# Mutating a minibinder against an Acidobacteriota MOSC domain

The target was a MOSC domain-containing protein from unclassified Acidobacteriota: MTSETRPHVRALFVSPRQGEPMQPRPQVLARAEHGFDGDAHARPGGSRQVLLLDAETLAALGVAPGALKENITTESLDVPRLQPGTRLRVGSALLEITKECTPCAFVESVQAGLLEKVRGRRGMLARVVEGGPIQVGDSVQVEKTKSENRNS

The starting design was a 64-residue minibinder: MTKEERRFKDEQLALQDKLEKNVGKMTKGEILDELDVFAINIKYMDEKGILDQDMYREYLKLKQ

Backbone model:
């Protein structure tokens, strides 16, 4: 059953206005060095352009995709183990992991005690290196760094 | 203050210190993003009655 599962986009979300619930999208447009079109959290050159969180962590915490304000819910990708500098091909877009998303107080409003439960698994932030459309179901592939590419 | 609240407050103090030390290396967009998150956490700590005056004053300095 799980032996052929590959990393892919389980769900996509944007928030049209700050402080409002994330809205699911079947497709988003990623913009280089900005984030997703229509996402109020996106800022040119910002440190929090795209937030990734795995569906497996959400299930373990008892919350639905999008509830912790992630832009990309992945499936079959070990998001907590991604390192800063790792590049991901997500549909047509290329992302680079920048840092771990530290829990913020919003998380506690989703579920009492959740702020403590998410420590170390709140998601990973990424910048958009190459823009392009991303659709639910698209593959998520870890790509080699520039130095590794030179060696091959 | 609960044990969980103390841990959260200590984490925010550490993050504030890290931001202060790194602002010279950050772009304006990066700084604004970090300040946006810190503002949320400041409000939460204020509502819980665990925000101290030094944290708030350092936040105001960073906003300038």
């Amino acid at each position: 059953m799980t032996s052929e599962t590959r990393p892919h986009v389980r769900a996509l979300f944007v928030s049209p206005r700050q402080g409002e619930p994330m809205q699911p999208r079947p497709q988003v447009l990623a913009r280089a060095e900005h984030g997703f079109d229509g996402d109020a959290h996106a800022r040119p050159g910002g440190s929090r352009q795209v937030l990734l969180l795995d569906a497996e962590t959400l299930a373990a915490l008892g919350v639905a995709p999008g509830a912790l304000k992630e832009n990309i819910t992945t499936e079959s990708l070990d998001v907590p183990r991604l390192q800063p500098g790792t590049r991901l091909r997500v549909g047509s877009a290329l992302l680079e992991i920048t840092k771990e998303c530290t829990p913020c107080a919003f998380v506690e409003s989703v579920q009492a005690g959740l702020l403590e439960k998410v420590r170390g698994r709140r998601g990973m932030l990424a910048r958009v290196v190459e823009g392009g459309p991303i659709q639910v179901g698209d593959s998520v592939q870890v790509e080699k760094t520039k130095s590794e590419n030179r060696n091959s | 203050m609960t044990k969980e609240e103390r841990r959260f407050k200590d984490e925010q103090l550490a993050l504030q210190d890290k931001l202060e030390k790194n602002v010279g290396k950050m772009t304006k967009g990066e700084i604004l993003d970090e300040l946006d998150v810190f503002a949320i956490n400041i409000k939460y700590m204020d509502e819980k009655g665990i925000l101290d005056q030094d944290m708030y004053r350092e936040y105001l300095k960073l906003k300038q």

The site on the target consisted mostly of loops, including R43 to R48, T102 to C104 and R119. It also took in K99 on a strand and the helical residues A105, F106, L115 and E116. The binder faced it with its first two helices.

All structures and binding outcomes here were computed, not measured. Each mutant was built on the running best, initially the starting design, and compared with it. Mutations always refer to the binder.

## 1. G29N

Binder G29, in helix 2, only grazed the target loop from R43 to S47. The G29N mutant was predicted to bind far more avidly than the starting design and became the running best.

The asparagine rested against target R43 and hydrogen-bonded to the backbone of P44, while binder E30 gained a backbone hydrogen bond to target S47. Exposed loop backbone offers partners for a small amide, so asparagine probably secured a loop that glycine could hardly reach.

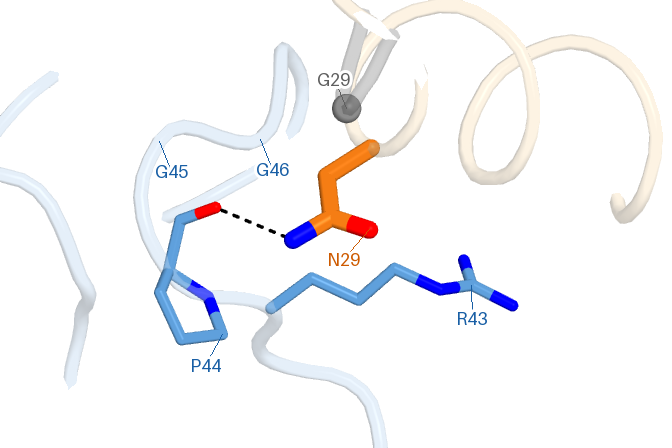
G29N beside target R43, P44, G45 and G46, with the old side chain in gray, the new one in orange and target residues in blue. Only one of the repeated predictions is pictured each time, with dashes for its possible hydrogen bonds; only those that persist from model to model count as bonds in the text.

## 2. T27S+I40P

Binder T27, in the loop before helix 2, brushed target G45, and I40, within that helix, lay against target C104. The pair's predicted standing was far below the running best, and it was discarded.

No reliable binding arrangement emerged. Proline lacks the backbone NH that a helix needs, making I40P the likelier culprit, but the mutations were not separated.

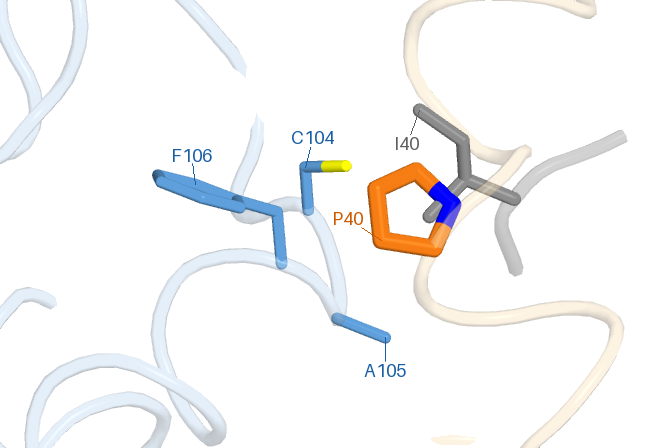
I40P near target C104, A105 and F106, with the mutant laid onto the earlier design's pose.

## 3. Q12Y+E34Y

Binder Q12, in helix 1, made slight contact with target P103. Binder E34, in helix 2, hydrogen-bonded to target S47 and formed salt bridges with R48 and K99. Computationally, the binder carrying Q12Y+E34Y bound very unfavorably compared with the running best and was dropped.

It could not be placed on the target with confidence. Tyrosine cannot supply the negative charge that paired with this basic patch, a plausible cause, although Q12Y may have contributed.

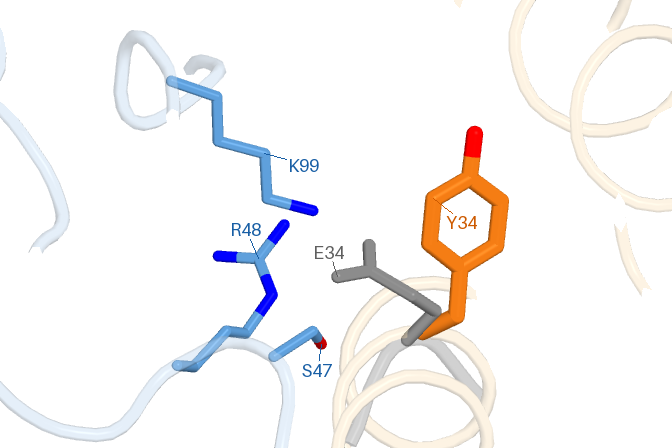
E34Y near target S47, R48 and K99, with the mutant overlaid on the earlier design's pose.

## 4. I40E

Consider I40E, which replaced the helix 2 isoleucine lying against target C104. It was predicted to hurt binding and was not kept.

The glutamate only skimmed target C104, A105 and F106, and binder Y44 lost contact with target L115. A charged group probably fitted poorly beside this largely nonpolar surface, where it found no salt bridge to offset shedding water.

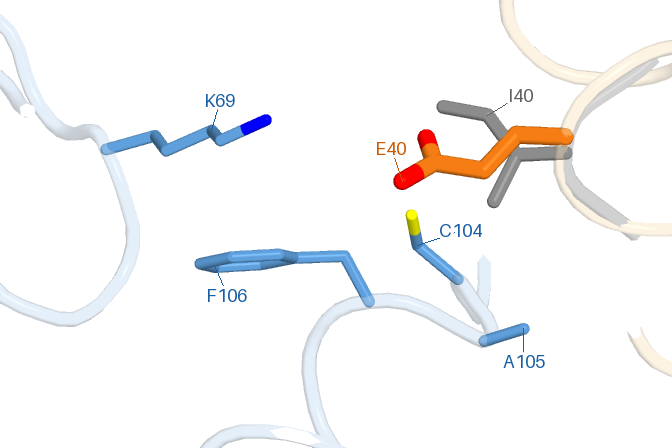
I40E with target K69, C104, A105 and F106.

## 5. R7K+E30M

Binder R7, in helix 1, formed a salt bridge with target E116 and leaned against the similarly charged R119. Binder E30, in helix 2, lay along target G46 and S47, with a backbone hydrogen bond to S47. The R7K+E30M mutant was predicted to bind more avidly and became the running best.

K7 stayed against target R119 but lacked the E116 bridge in this model, while M30 kept the glutamate's contacts. Methionine may cover the loop at a lower cost in displaced water, but the contacts did not explain the gain, and neither mutation could be credited alone.

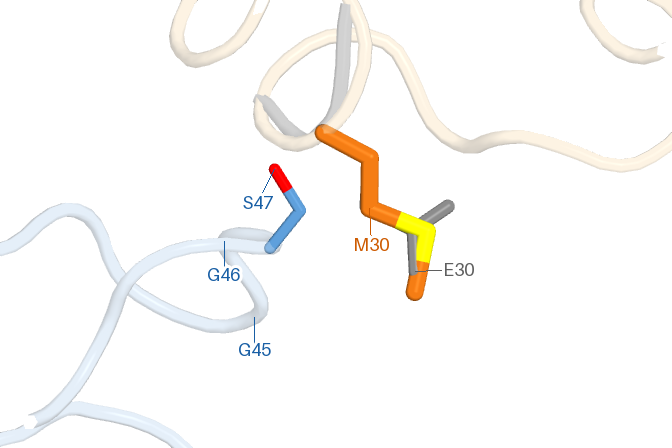
E30M alongside target G45, G46 and S47.

## 6. E11I

Binder E11, in helix 1, formed a salt bridge with target R119. In predicted binding, E11I underperformed the running best by a wide margin and was set aside.

The isoleucine touched target L115 instead, and binder K7 no longer had its charge close to target R119. The new nonpolar contact apparently could not make up for the missing ion pair.

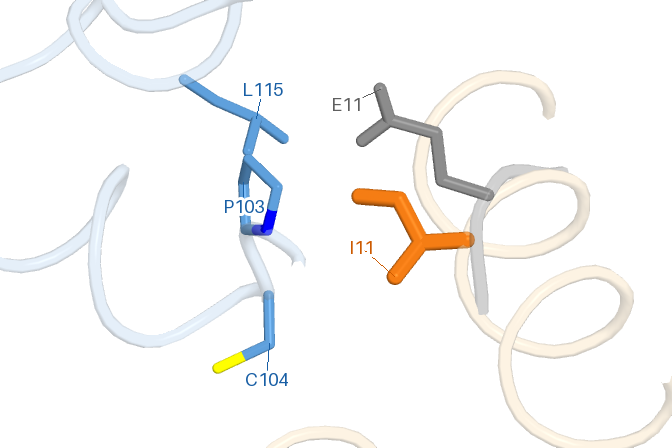
E11I with target P103, C104 and L115, the old binder laid onto the new pose.

## 7. M30Q+E34M

Binder M30 covered target G46 and S47, while E34 engaged target S47, R48 and K99. The computed binding of M30Q+E34M compared very poorly with the running best, which stayed in place.

The prediction offered no dependable complex. As in mutant 3, the acid at position 34 had gone, which suggested that its salt bridges mattered. Both mutants carried a second mutation, however, so this remained an inference.

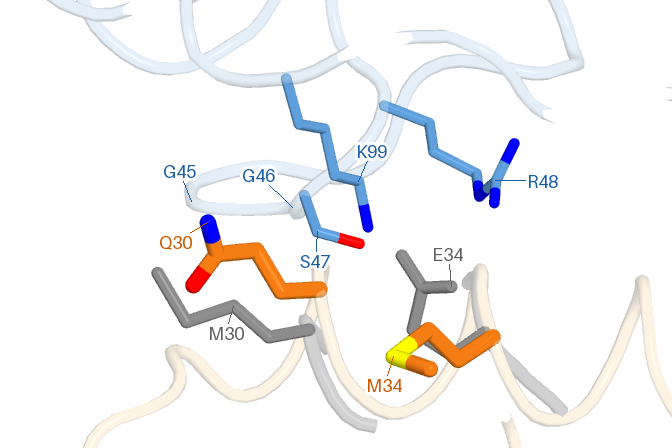
M30Q+E34M near target G45, G46, S47, R48 and K99, with the mutant superimposed on the earlier design's pose.

## 8. E11K

Next came E11K, which reversed the charge of the binder residue paired with target R119. It was expected to hurt binding severely and was rejected.

The lysine lay against target T102. Binder F8 gained contact with target A105, but K7 came away from target R119 and Y44 from target L115. Losing the salt bridge was the likely cause, perhaps compounded by repulsion between lysine and arginine.

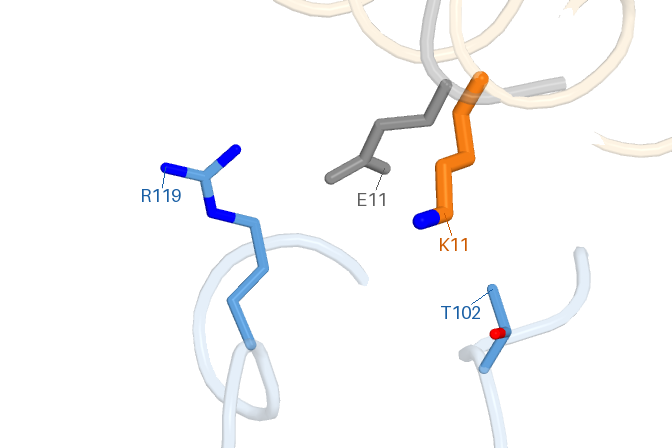
E11K with target T102 and R119.

## 9. E11L

E11L put leucine in place of the same glutamate, the partner of target R119. This mutant was predicted to bind far less avidly than the running best and was abandoned.

Its position on the target was uncertain. Leucine suits helices well, so poor helix formation was an unlikely explanation. What isoleucine, lysine and leucine all lacked was a negative charge for the arginine.

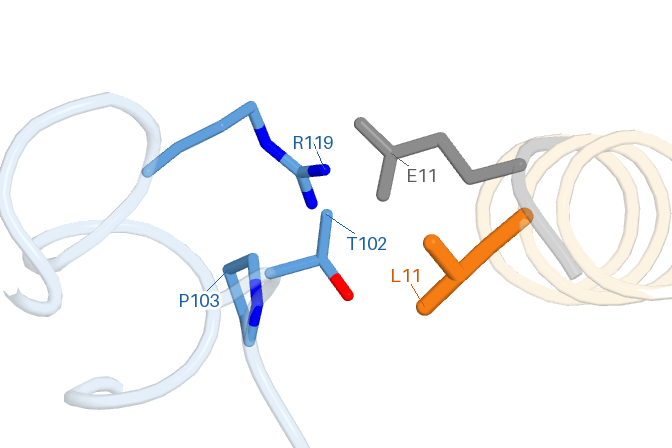
E11L near target T102, P103 and R119, with the mutant placed on the earlier design's pose.

## 10. L32Q

Binder L32, in helix 2, rested against target R43. The predicted standing of L32Q roughly matched the running best, so leucine was retained.

Glutamine made the same contact. Either neutral side chain can lie along an arginine, which suggested that this position did not need a strictly hydrophobic residue.

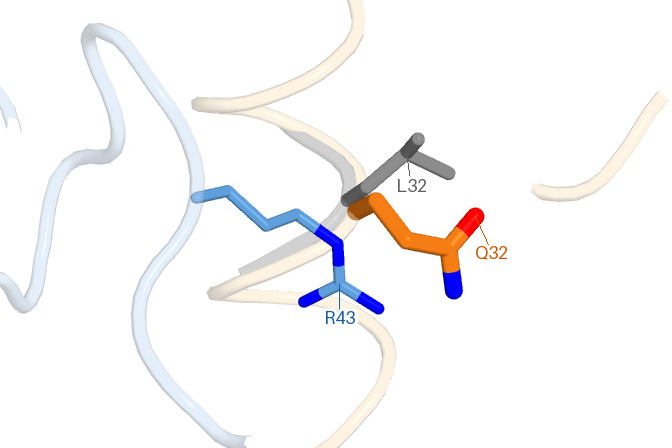
L32Q next to target R43.

## 11. T27V

Binder T27 had only a glancing contact with target G45. Computationally, the binder carrying T27V bound much less favorably than the running best and was not carried forward.

No trustworthy arrangement was found, and so light a contact could hardly explain that. Valine resembles threonine in shape but lacks its hydroxyl. Threonine just before a helix often caps it by hydrogen bonding, so the mutation may have unsettled the start of helix 2. Serine can also cap, but its effect in mutant 2 could not be separated from that of I40P.

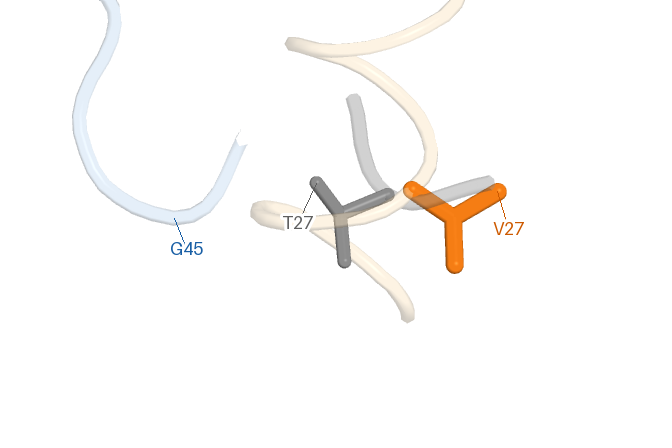
T27V near target G45.

## 12. Q12E+L32R

Take Q12E+L32R, which changed a binder glutamine grazing target P103 and the leucine against target R43. It was predicted to weaken binding greatly and was discarded.

The complex could not be modelled with confidence. An arginine at position 32 could repel target R43, which would fit the tolerance of neutral glutamine there. Yet both mutants altering Q12 had fared badly, so Q12E could not be excluded.

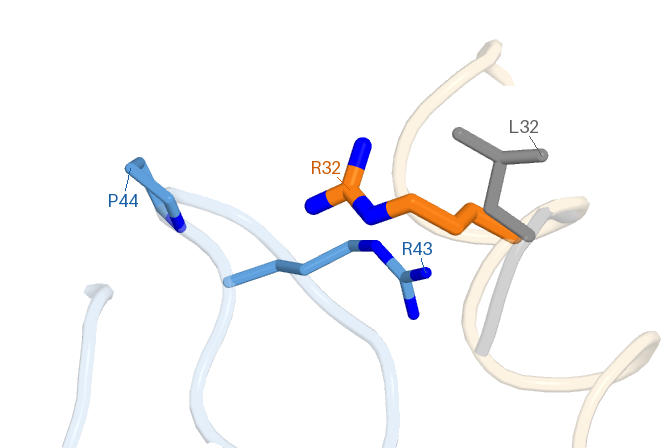
L32R near target R43 and P44, with the mutant laid onto the earlier design's pose.

## 13. Q16F

Binder Q16, in helix 1, had no persistent contact with the target. The Q16F mutant was predicted to bind more avidly than the running best and replaced it.

Phenylalanine made no lasting target contact either, while binder I40 lost touch with target C104 and Y44 with target L115. Those contacts were therefore dispensable here, and the interface did not explain the gain. The ring may have stabilized the binder's own fold.

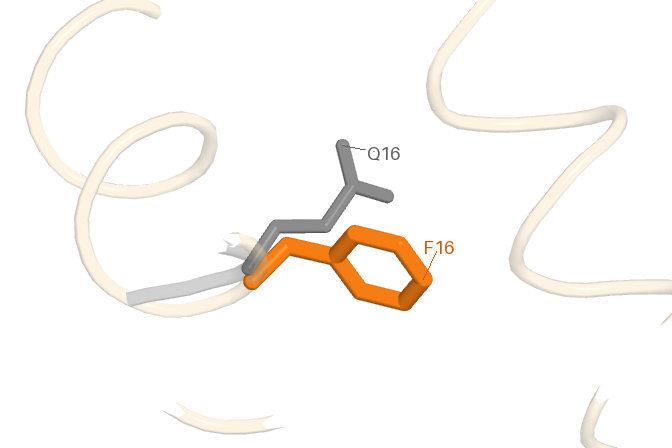
Q16F, with no target residue close enough to be drawn.

## 14. N29W

Binder N29 lay against target R43 and hydrogen-bonded to the backbone of P44. In predicted standing, N29W fell far short of the running best, so asparagine stayed.

No convincing complex formed in the model. Tryptophan was probably too bulky for a spot so near the target's backbone, and unable to reproduce the amide's hydrogen bond.

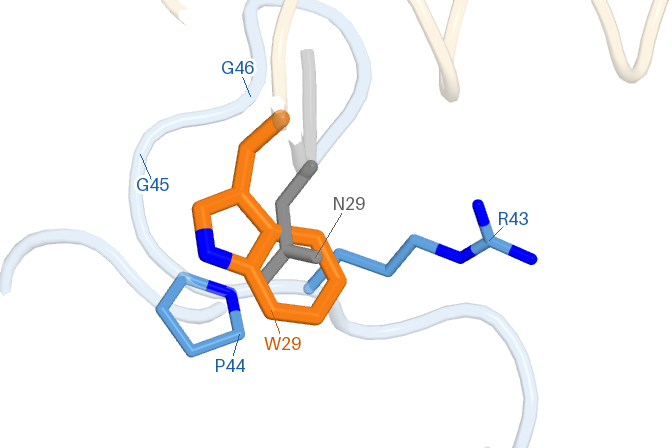
N29W beside target R43, P44, G45 and G46.

## 15. D33S

Binder D33, in helix 2, nestled among target R43, G46 and R48, forming a salt bridge with R43 and hydrogen bonds to the backbone of S47 and R48. The computed binding of D33S compared very unfavorably with the running best, and it was dropped.

The mutant had no well-defined placement. A carboxylate can accept hydrogen bonds from backbone NH groups while pairing with an arginine, and the shorter, neutral serine presumably could not do both jobs.

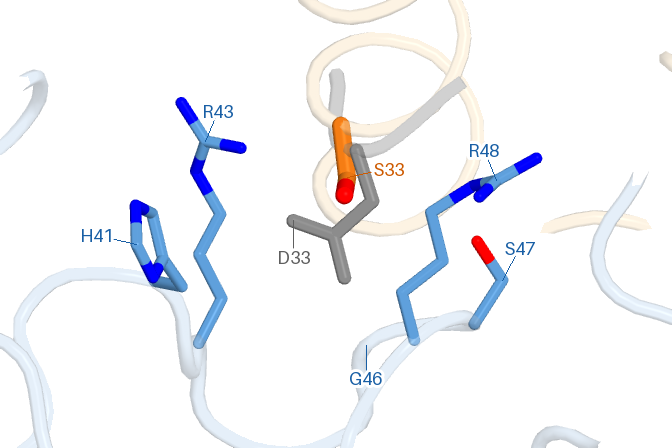
D33S near target H41, R43, G46, S47 and R48, with the mutant overlaid on the earlier design's pose.

## 16. K7S+N29Y

Now consider K7S+N29Y. In the running best, binder K7 bridged to target E116 and lay against R119, while N29 touched target R43 and bonded to the P44 backbone. The pair was predicted to hurt binding badly and was not kept.

Serine scarcely reached target R119 and made no salt bridge. Tyrosine still touched target R43 but lacked the P44 hydrogen bond, and binder L32 lost contact with R43. This echoed the result with tryptophan at position 29, although either mutation could have contributed.

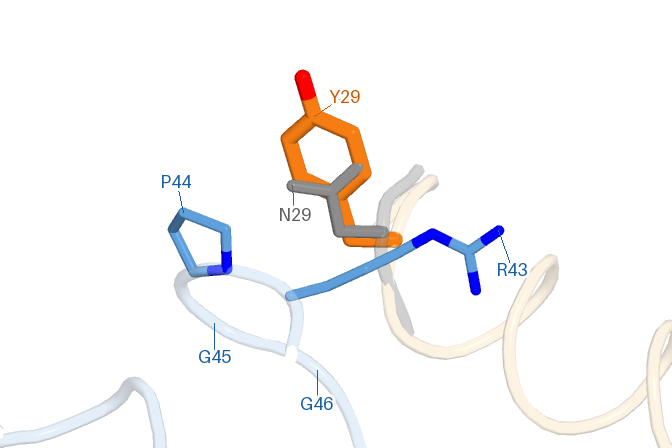
N29Y beside target R43, P44, G45 and G46.

## The final design

The best design overall was mutant 13, carrying R7K+Q16F+G29N+E30M: MTKEERKFKDEQLALFDKLEKNVGKMTKNMILDELDVFAINIKYMDEKGILDQDMYREYLKLKQ

It was predicted to bind far better than the starting design, with a confidently modelled interface.

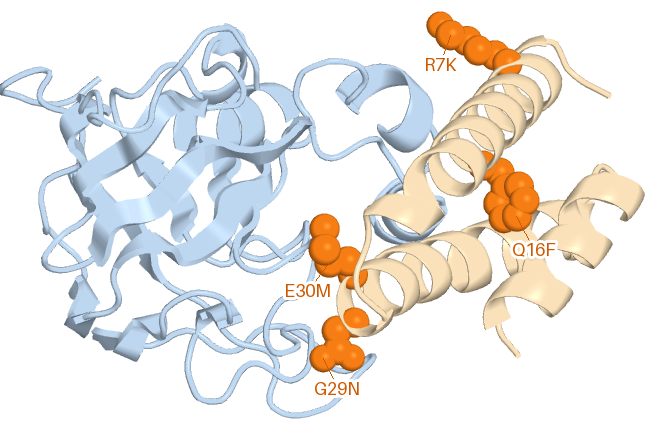
The final complex, with the target in pale blue, the binder in pale orange and side chains that differ from the start as orange spheres.

## What this target wants from a binder

The predictions favored acids facing the target's basic residues: binder E11 for target R119, D33 for R43 and the loop backbone, and, on less direct evidence, E34 for R48 and K99. They also favored a small amide at binder position 29, able to bond to the target's P44 backbone.

Lysine at binder position 7 and methionine at 30 were favored as a pair, and phenylalanine at 16 helped without steady target contact. Position 32 accepted leucine or glutamine, while threonine at 27 and isoleucine at 40 were worth keeping. Binder F8, L15, D36, V37, N41 and Y44 completed the modelled interface but were never varied.

The predictions argued against removing the acids at positions 11, 33 and 34, placing large aromatics at position 29, or using valine at 27 or glutamate at 40. Proline within helix 2 and arginine facing target R43 also looked risky, although each was tried only alongside another mutation.